# Side-chain edits in a minibinder against a FAS1-like dehydratase domain

The target was a bacterial FAS1-like dehydratase domain-containing protein.

Target sequence: MEKTITLNAITEKEVELFRKATLTEAPEFPLTFATRFRELEFALLTDLKVDIQQLLHTDQSYVYHAPLKVGDVPEITTRIKENREKRGMQFVVLETLVKSGGELKITSEAQMVIRLKQGDSP

Starting binder sequence: QPQELRIKADGTVTYRDKDGDVYEIDAKGKVSFPDPKKKAKRLKELMSLAAAPRFMQAQLAALQ

Predicted structure:
């Protein structure tokens, strides 16, 4: 299961607002800007019909292959890399690829653990 | 080497820089330096990374 979306070009204003919100002073493009590329993770979790109230986001990783810049048009692809059940828990790994102009910029992984209920509700 | 950022639910952050050096930022924001003299210039970059767990948790809370 996989989803793809193309976002609007990164603007100078949105990077400046992000720097102010995160107190980022370094001249390099902010690495934490990648946290904005998680939309399809939530869309896929919705499609899986997981109980968000029982979800723990245990791990998030980003590997930065090349820098993003103002003017880049992010092309986001997110897929379910792993979805399995063990001892009343569901383990989901979501992999995201961020490309611009066909070049892979960022690979990220989100690791989720969902506590499965017994299925009964009074 | 590619830079790598890892953020855990307990609020810890692991960062690997372009030179392959690994830094750990604990839940209170305390940074572990592998070579303090060689890495003093990284402090501002690492401070910006310490906010990442807050963003991860806020995104999840917005779904609920």
């Amino acid at each position: 299961m996989e989803k793809t979306i193309t976002l609007n070009a990164i603007t100078e204003k949105e990077v400046e607002l992000f720097r102010k919100a995160t107190l980022t002073e370094a001249p390099e493009f902010p690495l934490t800007f990648a946290t904005r590329f998680r939309e399809l993770e939530f869309a896929l979790l919705t499609d899986l019909k997981v109980d968000i109230q029982q979800l723990l986001h245990t791990d998030q990783s980003y590997v930065y292959h090349a820098p993003l810049k103002v003017g880049d048009v992010p092309e986001i692809t997110t897929r379910i890399k792993e979805n399995r059940e063990k001892r009343g828990m569901q383990f989901v790994v979501l992999e995201t690829l961020v490309k611009s102009g066909g070049e892979l910029k960022i690979t990220s992984e989100a690791q989720m653990v969902i506590r499965l209920k017994q299925g009964d509700s009074p | 080497q590619p830079q790598e950022l890892r953020i855990k639910a307990d609020g810890t952050v692991t960062y690997r820089d372009k030179d392959g050096d690994v830094y750990e930022i604990d839940a209170k924001g305390k940074v572990s330096f592998p070579d303090p003299k060689k890495k003093a210039k990284r402090l501002k970059e690492l401070m910006s990374l310490a906010a990442a767990p807050r963003f991860m948790q806020a995104q999840l809370a917005a779904l609920q």

All structures and binding effects described here are computed estimates, and only experiments could confirm them.

## Gln3Tyr

Gln3Tyr was expected to hurt binding severely relative to the template, the best design so far and here the starting one. In the binder's first strand, Gln3 had packed against target Leu31 and Tyr64 and shared a backbone hydrogen bond with the latter. The tyrosine variant had no reliable binding mode, perhaps because a rigid ring fitted poorly where a flexible chain had lain.

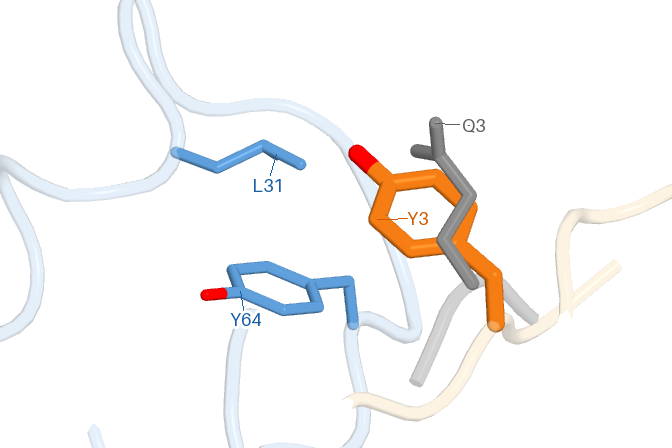
Gln3Tyr beside target Leu31 and Tyr64, with the old side chain in gray, the new one in orange and target residues in blue. These views use one predicted model apiece and draw its polar contacts as dashes; the description keeps to bonds found in a majority of the models.

## Arg54Phe

Predicted binding was essentially unchanged by Arg54Phe. Neither side chain at this position in the binder's helix touched the target consistently, which probably explains why trading a charge for a ring mattered so little.

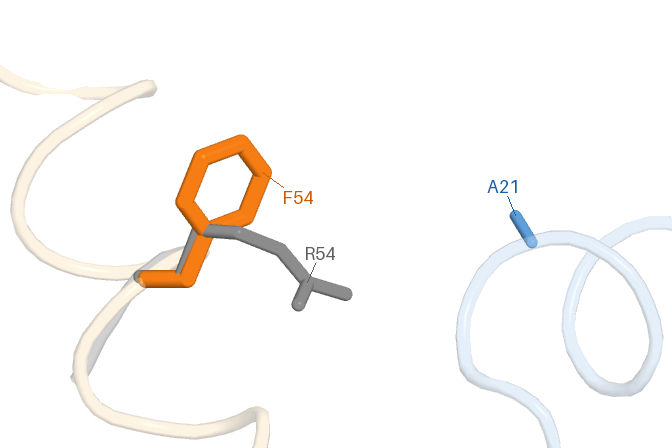
Arg54Phe and target Ala21.

## Gln59Lys + Leu60Phe

The Gln59Lys + Leu60Phe variant was expected to bind about as well as the template. In the binder's helix, Gln59 had hydrogen-bonded to target Arg38 and the Thr35 backbone while packing against Phe42; lysine only grazed Arg38 and Phe42. Binder Phe60 exchanged leucine's contact with target Leu55 for Phe42, Leu45, His57 and Met112, and binder Met56 reached target Tyr62. The added packing may have offset the lost hydrogen bonds.

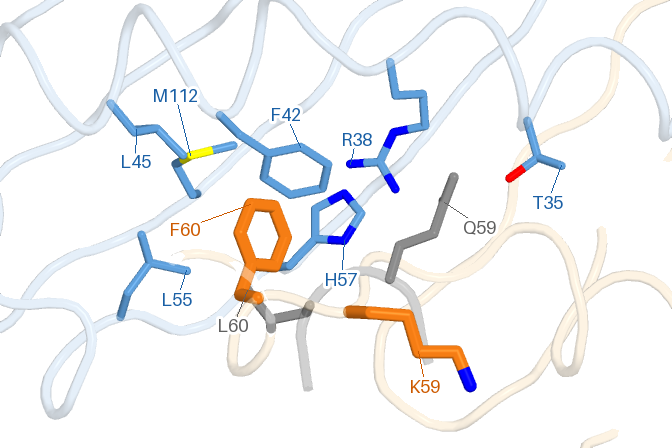
Gln59Lys + Leu60Phe among target Thr35, Arg38, Phe42, Leu45, Leu55, His57 and Met112.

## Met56Tyr

Met56Tyr was expected neither to help nor to hurt. On the binder's helix, methionine had rested against target His57; tyrosine added packing with Arg38, Phe42 and Met112 and a hydrogen bond to Glu41. Binder Arg42 and Glu45 also gained contacts, but binder Phe55 left target Thr22, and binder Gln59 lost its bond to target Thr35. The ring seemed to rearrange the interface without a net gain.

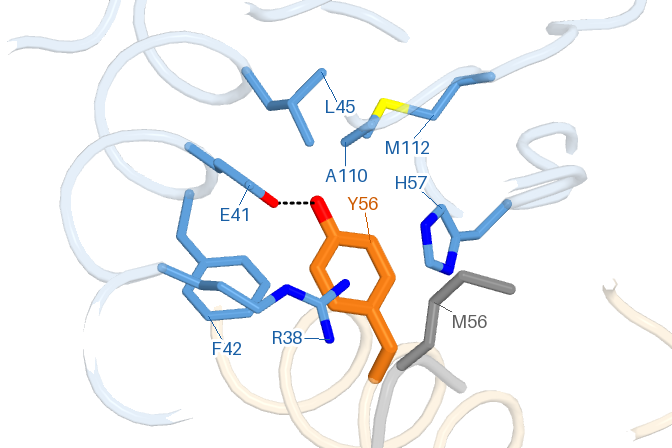
Met56Tyr with target Arg38, Glu41, Phe42, His57 and Met112, the old binder superimposed on the new pose.

## Gln3Met + Gln59Glu

A weaker binder was expected from Gln3Met + Gln59Glu. Binder Met3 preserved glutamine's contacts, whereas binder Glu59 lost the hydrogen bonds and Phe42 packing and merely brushed target Thr35 and Arg38. The salt bridge from binder Lys44 to target Glu25 also disappeared. Glutamate lacks the amide that can donate to a backbone carbonyl, making it the likelier cause, although the edits were not separated.

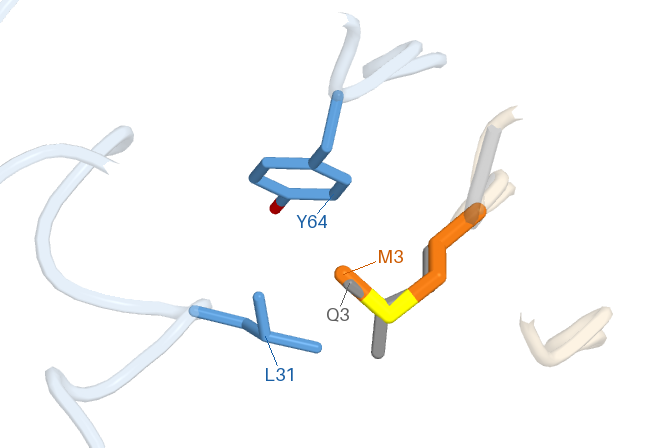
Gln3Met beside target Leu31 and Tyr64.

## Tyr15Ile

Tyr15Ile was expected to make a much weaker binder. From the binder's second strand, Tyr15 had packed against target Leu31; with isoleucine, the complex could not be modelled with confidence. The shorter, branched side chain may have failed to reach Leu31 or to support the binder's fold.

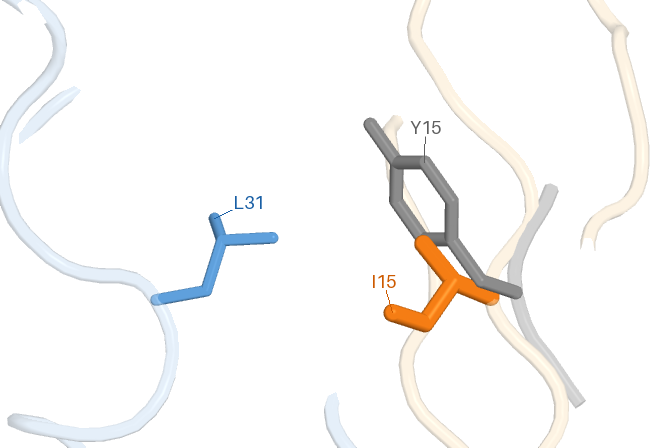
Tyr15Ile and target Leu31.

## Glu45Ser

No appreciable effect was predicted for Glu45Ser. In the binder's helix, glutamate had only skimmed target Leu31, and serine was similarly marginal beside target Glu28, so little appeared to be at stake.

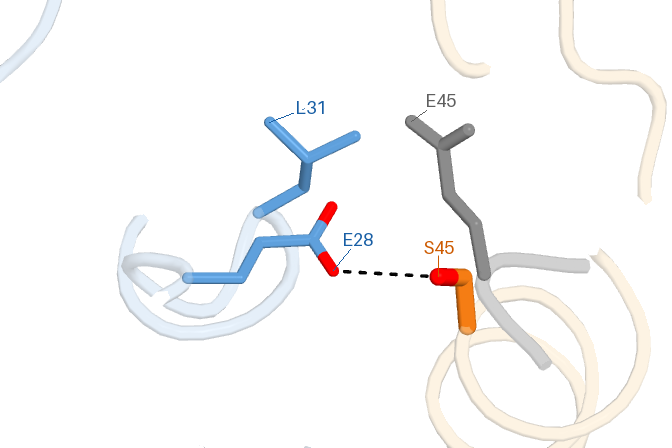
Glu45Ser near target Glu28 and Leu31.

## Met56Leu

Met56Leu was expected to help, and the variant became the template. Leucine kept methionine's packing against target His57 and extended it to Thr35, Arg38 and Gln60, while neighboring binder Phe55 gained target Phe18 and Ala21. A compact, branched side chain apparently filled this site better than methionine, without the losses nearby that had accompanied tyrosine.

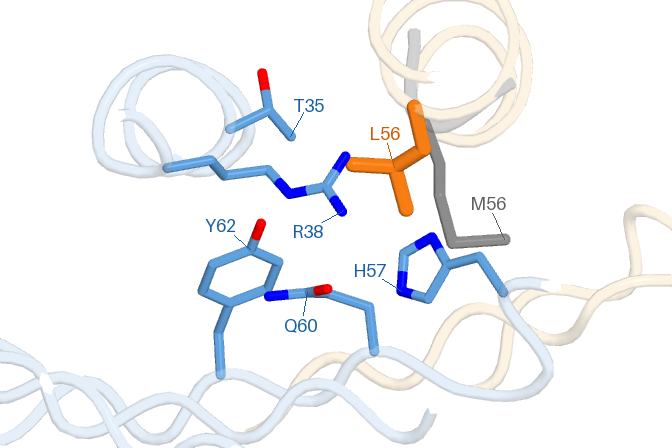
Met56Leu among target Thr35, Arg38, His57, Gln60 and Tyr62.

## Leu5Met + Leu43Ala

The Leu5Met + Leu43Ala variant was expected to be a stronger binder, and both edits were carried forward. In the binder's first strand, Met5 retained leucine's backbone hydrogen bond and packing with target Tyr62 and also reached Thr32. Helix position 43 had no persistent target contact before or after, and binder Phe55 lost target Ala21. Methionine's longer reach offered a plausible explanation, but an indirect contribution from Ala43 could not be excluded.

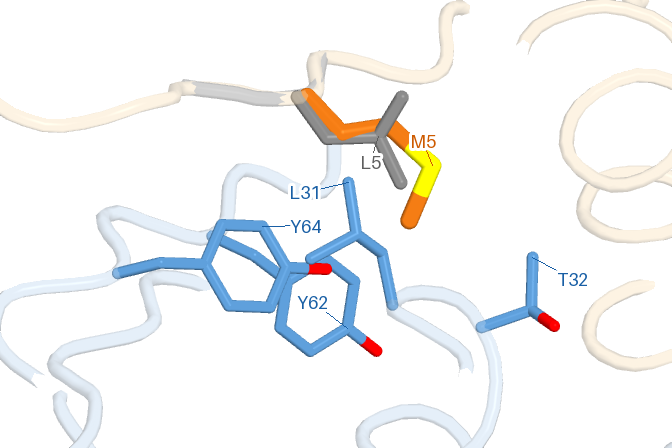
Leu5Met with target Leu31, Thr32, Tyr62 and Tyr64.

## Arg6Pro + Gln59Arg

Together, Arg6Pro + Gln59Arg were expected to hurt greatly. Binder Arg6 had formed a salt bridge with target Asp59, and binder Gln59 had hydrogen-bonded to target Thr35 and Arg38. No dependable pose emerged for the variant. Proline removes the charge and tends to disrupt strands, while arginine at 59 could have been repelled by target Arg38; either or both might have been responsible.

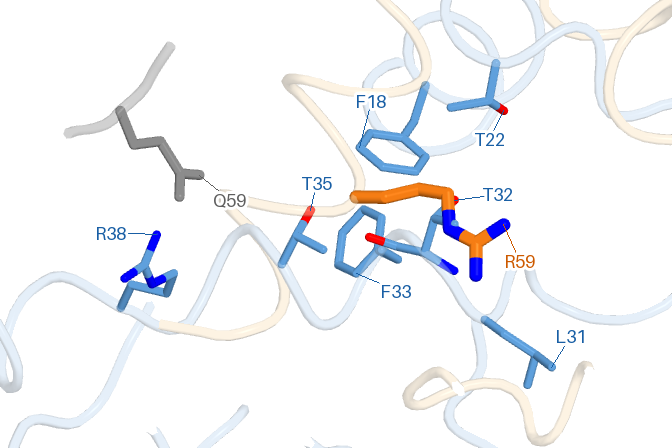
Gln59Arg near target Phe18, Thr22, Thr32, Thr35 and Arg38, the variant superimposed on the earlier design's pose.

## Met5Leu + Phe55Tyr

Met5Leu + Phe55Tyr left expected binding roughly level with the template. Restoring binder Leu5 gave up target Thr32 but kept the Tyr62 contacts. In the binder's helix, Phe55 had packed against target Phe18 and Thr22; tyrosine packed against Thr22 and Thr32 and hydrogen-bonded to the Thr22 backbone. Binder Ala51 and Gln59 lost their packing with target Thr22 and Phe42, respectively. Gains and losses may have cancelled, leaving the value of Met5 unresolved.

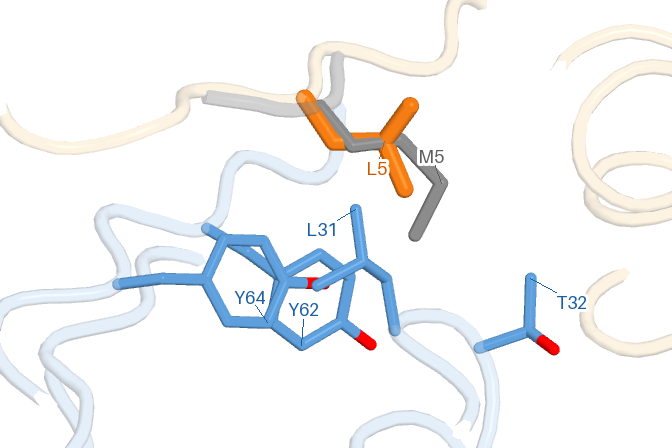
Met5Leu with target Leu31, Thr32, Tyr62 and Tyr64.

## Glu4Asp

A far weaker binder was expected from Glu4Asp. Glu4, in the binder's first strand, had packed against target Val63, but the aspartate variant could not be placed reliably. The charge was unchanged, so aspartate's shorter chain and poor strand propensity were the more likely causes.

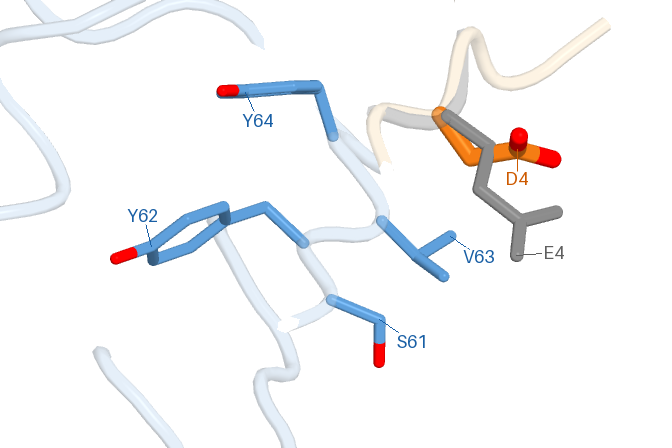
Glu4Asp beside target Ser61, Tyr62, Val63 and Tyr64.

## Phe55Ile

Phe55Ile was expected to give a stronger binder and was adopted into the template. Isoleucine kept the contact with target Phe18 and replaced Thr22 with Thr35. Binder Ile7 gained packing with target Gln60 and binder Glu45 with target Ala26, while binder Gln3 lost target Leu31. The smaller aliphatic side chain may have let the binder seat itself better than an aromatic ring allowed.

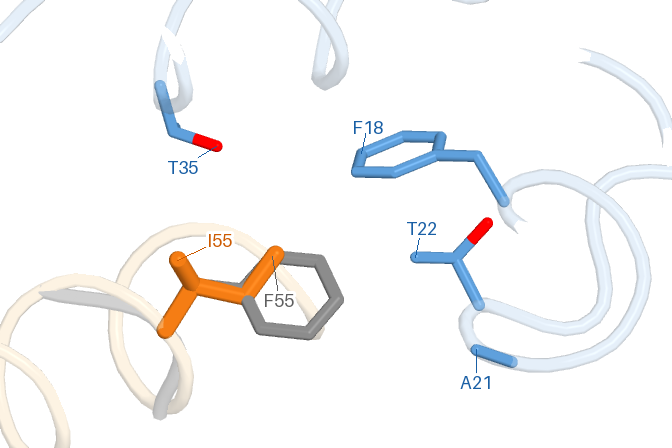
Phe55Ile among target Phe18, Ala21, Thr22 and Thr35.

## Glu4Arg + Ala9Ser

With Glu4Arg + Ala9Ser, predicted binding stayed about the same. Binder Arg4 packed against target Val63 as glutamate had, and Ser9, in a binder loop, kept alanine's packing and backbone hydrogen bond with target Thr58. Binder Met5 lost target Thr32 and binder Glu45 lost target Ala26 without evident cost, suggesting that neither contact was decisive.

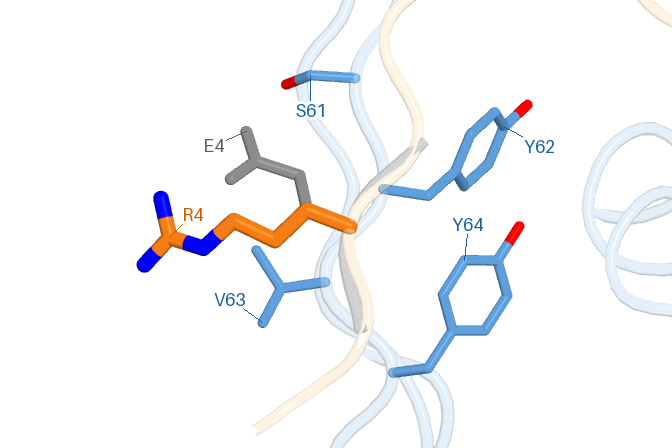
Glu4Arg beside target Ser61, Tyr62, Val63 and Tyr64.

## Ala9Ser

Ala9Ser alone was expected to make no real difference. Both small residues packed against target Thr58 and bonded to it through the backbone, so the hydroxyl appeared to add nothing.

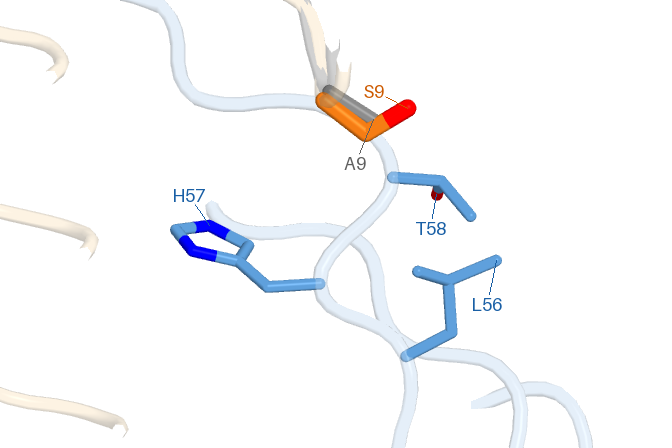
Ala9Ser with target Leu56, His57 and Thr58.

## Glu4Arg

On its own, Glu4Arg was expected to match the template, and packing against target Val63 persisted. Because charge reversal was tolerated and aspartate was not, side-chain length and strand compatibility seemed to matter more than charge at binder position 4.

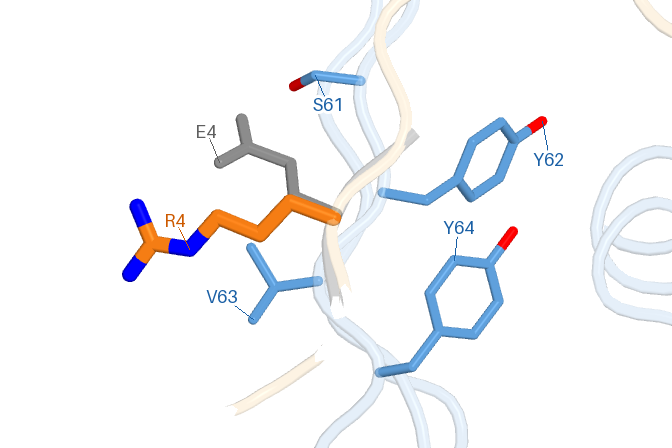
Glu4Arg alone, beside target Ser61, Tyr62, Val63 and Tyr64.

## Final design and the target's preferences

The best design carried Leu5Met + Leu43Ala + Phe55Ile + Met56Leu. Its interface was modelled with confidence, and it was expected to be a much stronger binder than the starting design.

Final binder sequence: QPQEMRIKADGTVTYRDKDGDVYEIDAKGKVSFPDPKKKAKRAKELMSLAAAPRILQAQLAALQ

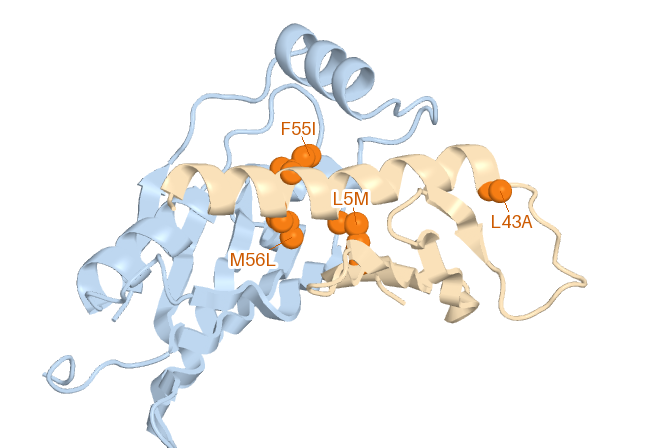
The final complex, with the target in pale blue, the binder in pale orange and side chains that differ from the start as orange spheres.

The predictions favored a binder strand paired with the target's, through backbone hydrogen bonds from binder positions 3, 5, 7 and 9 to target Tyr64, Tyr62, Gln60 and Thr58. The preferred side chains were glutamine at 3, a long one of either charge at 4, methionine or possibly leucine at 5, and a small one at 9. Binder Arg6 paired with target Asp59, and binder Tyr15 covered target Leu31.

On the binder's helix, the predictions favored branched aliphatic residues over rings: isoleucine at 55 against target Phe18 and Thr35, and leucine at 56 against target Thr35, Arg38, His57 and Gln60. Binder Gln59 supplied hydrogen bonds to target Thr35 and Arg38, and no variant replacing it was expected to bind better. Binder Leu60 and Leu63 added hydrophobic packing against target Leu55 and Phe42, respectively, while positions 45 and 54 tolerated the edits tried.

The clearest edits to avoid were Gln3Tyr, Glu4Asp and Tyr15Ile, all in the binder's strands. Proline at 6 and glutamate or arginine at 59 were also disfavored, though only on evidence from paired edits.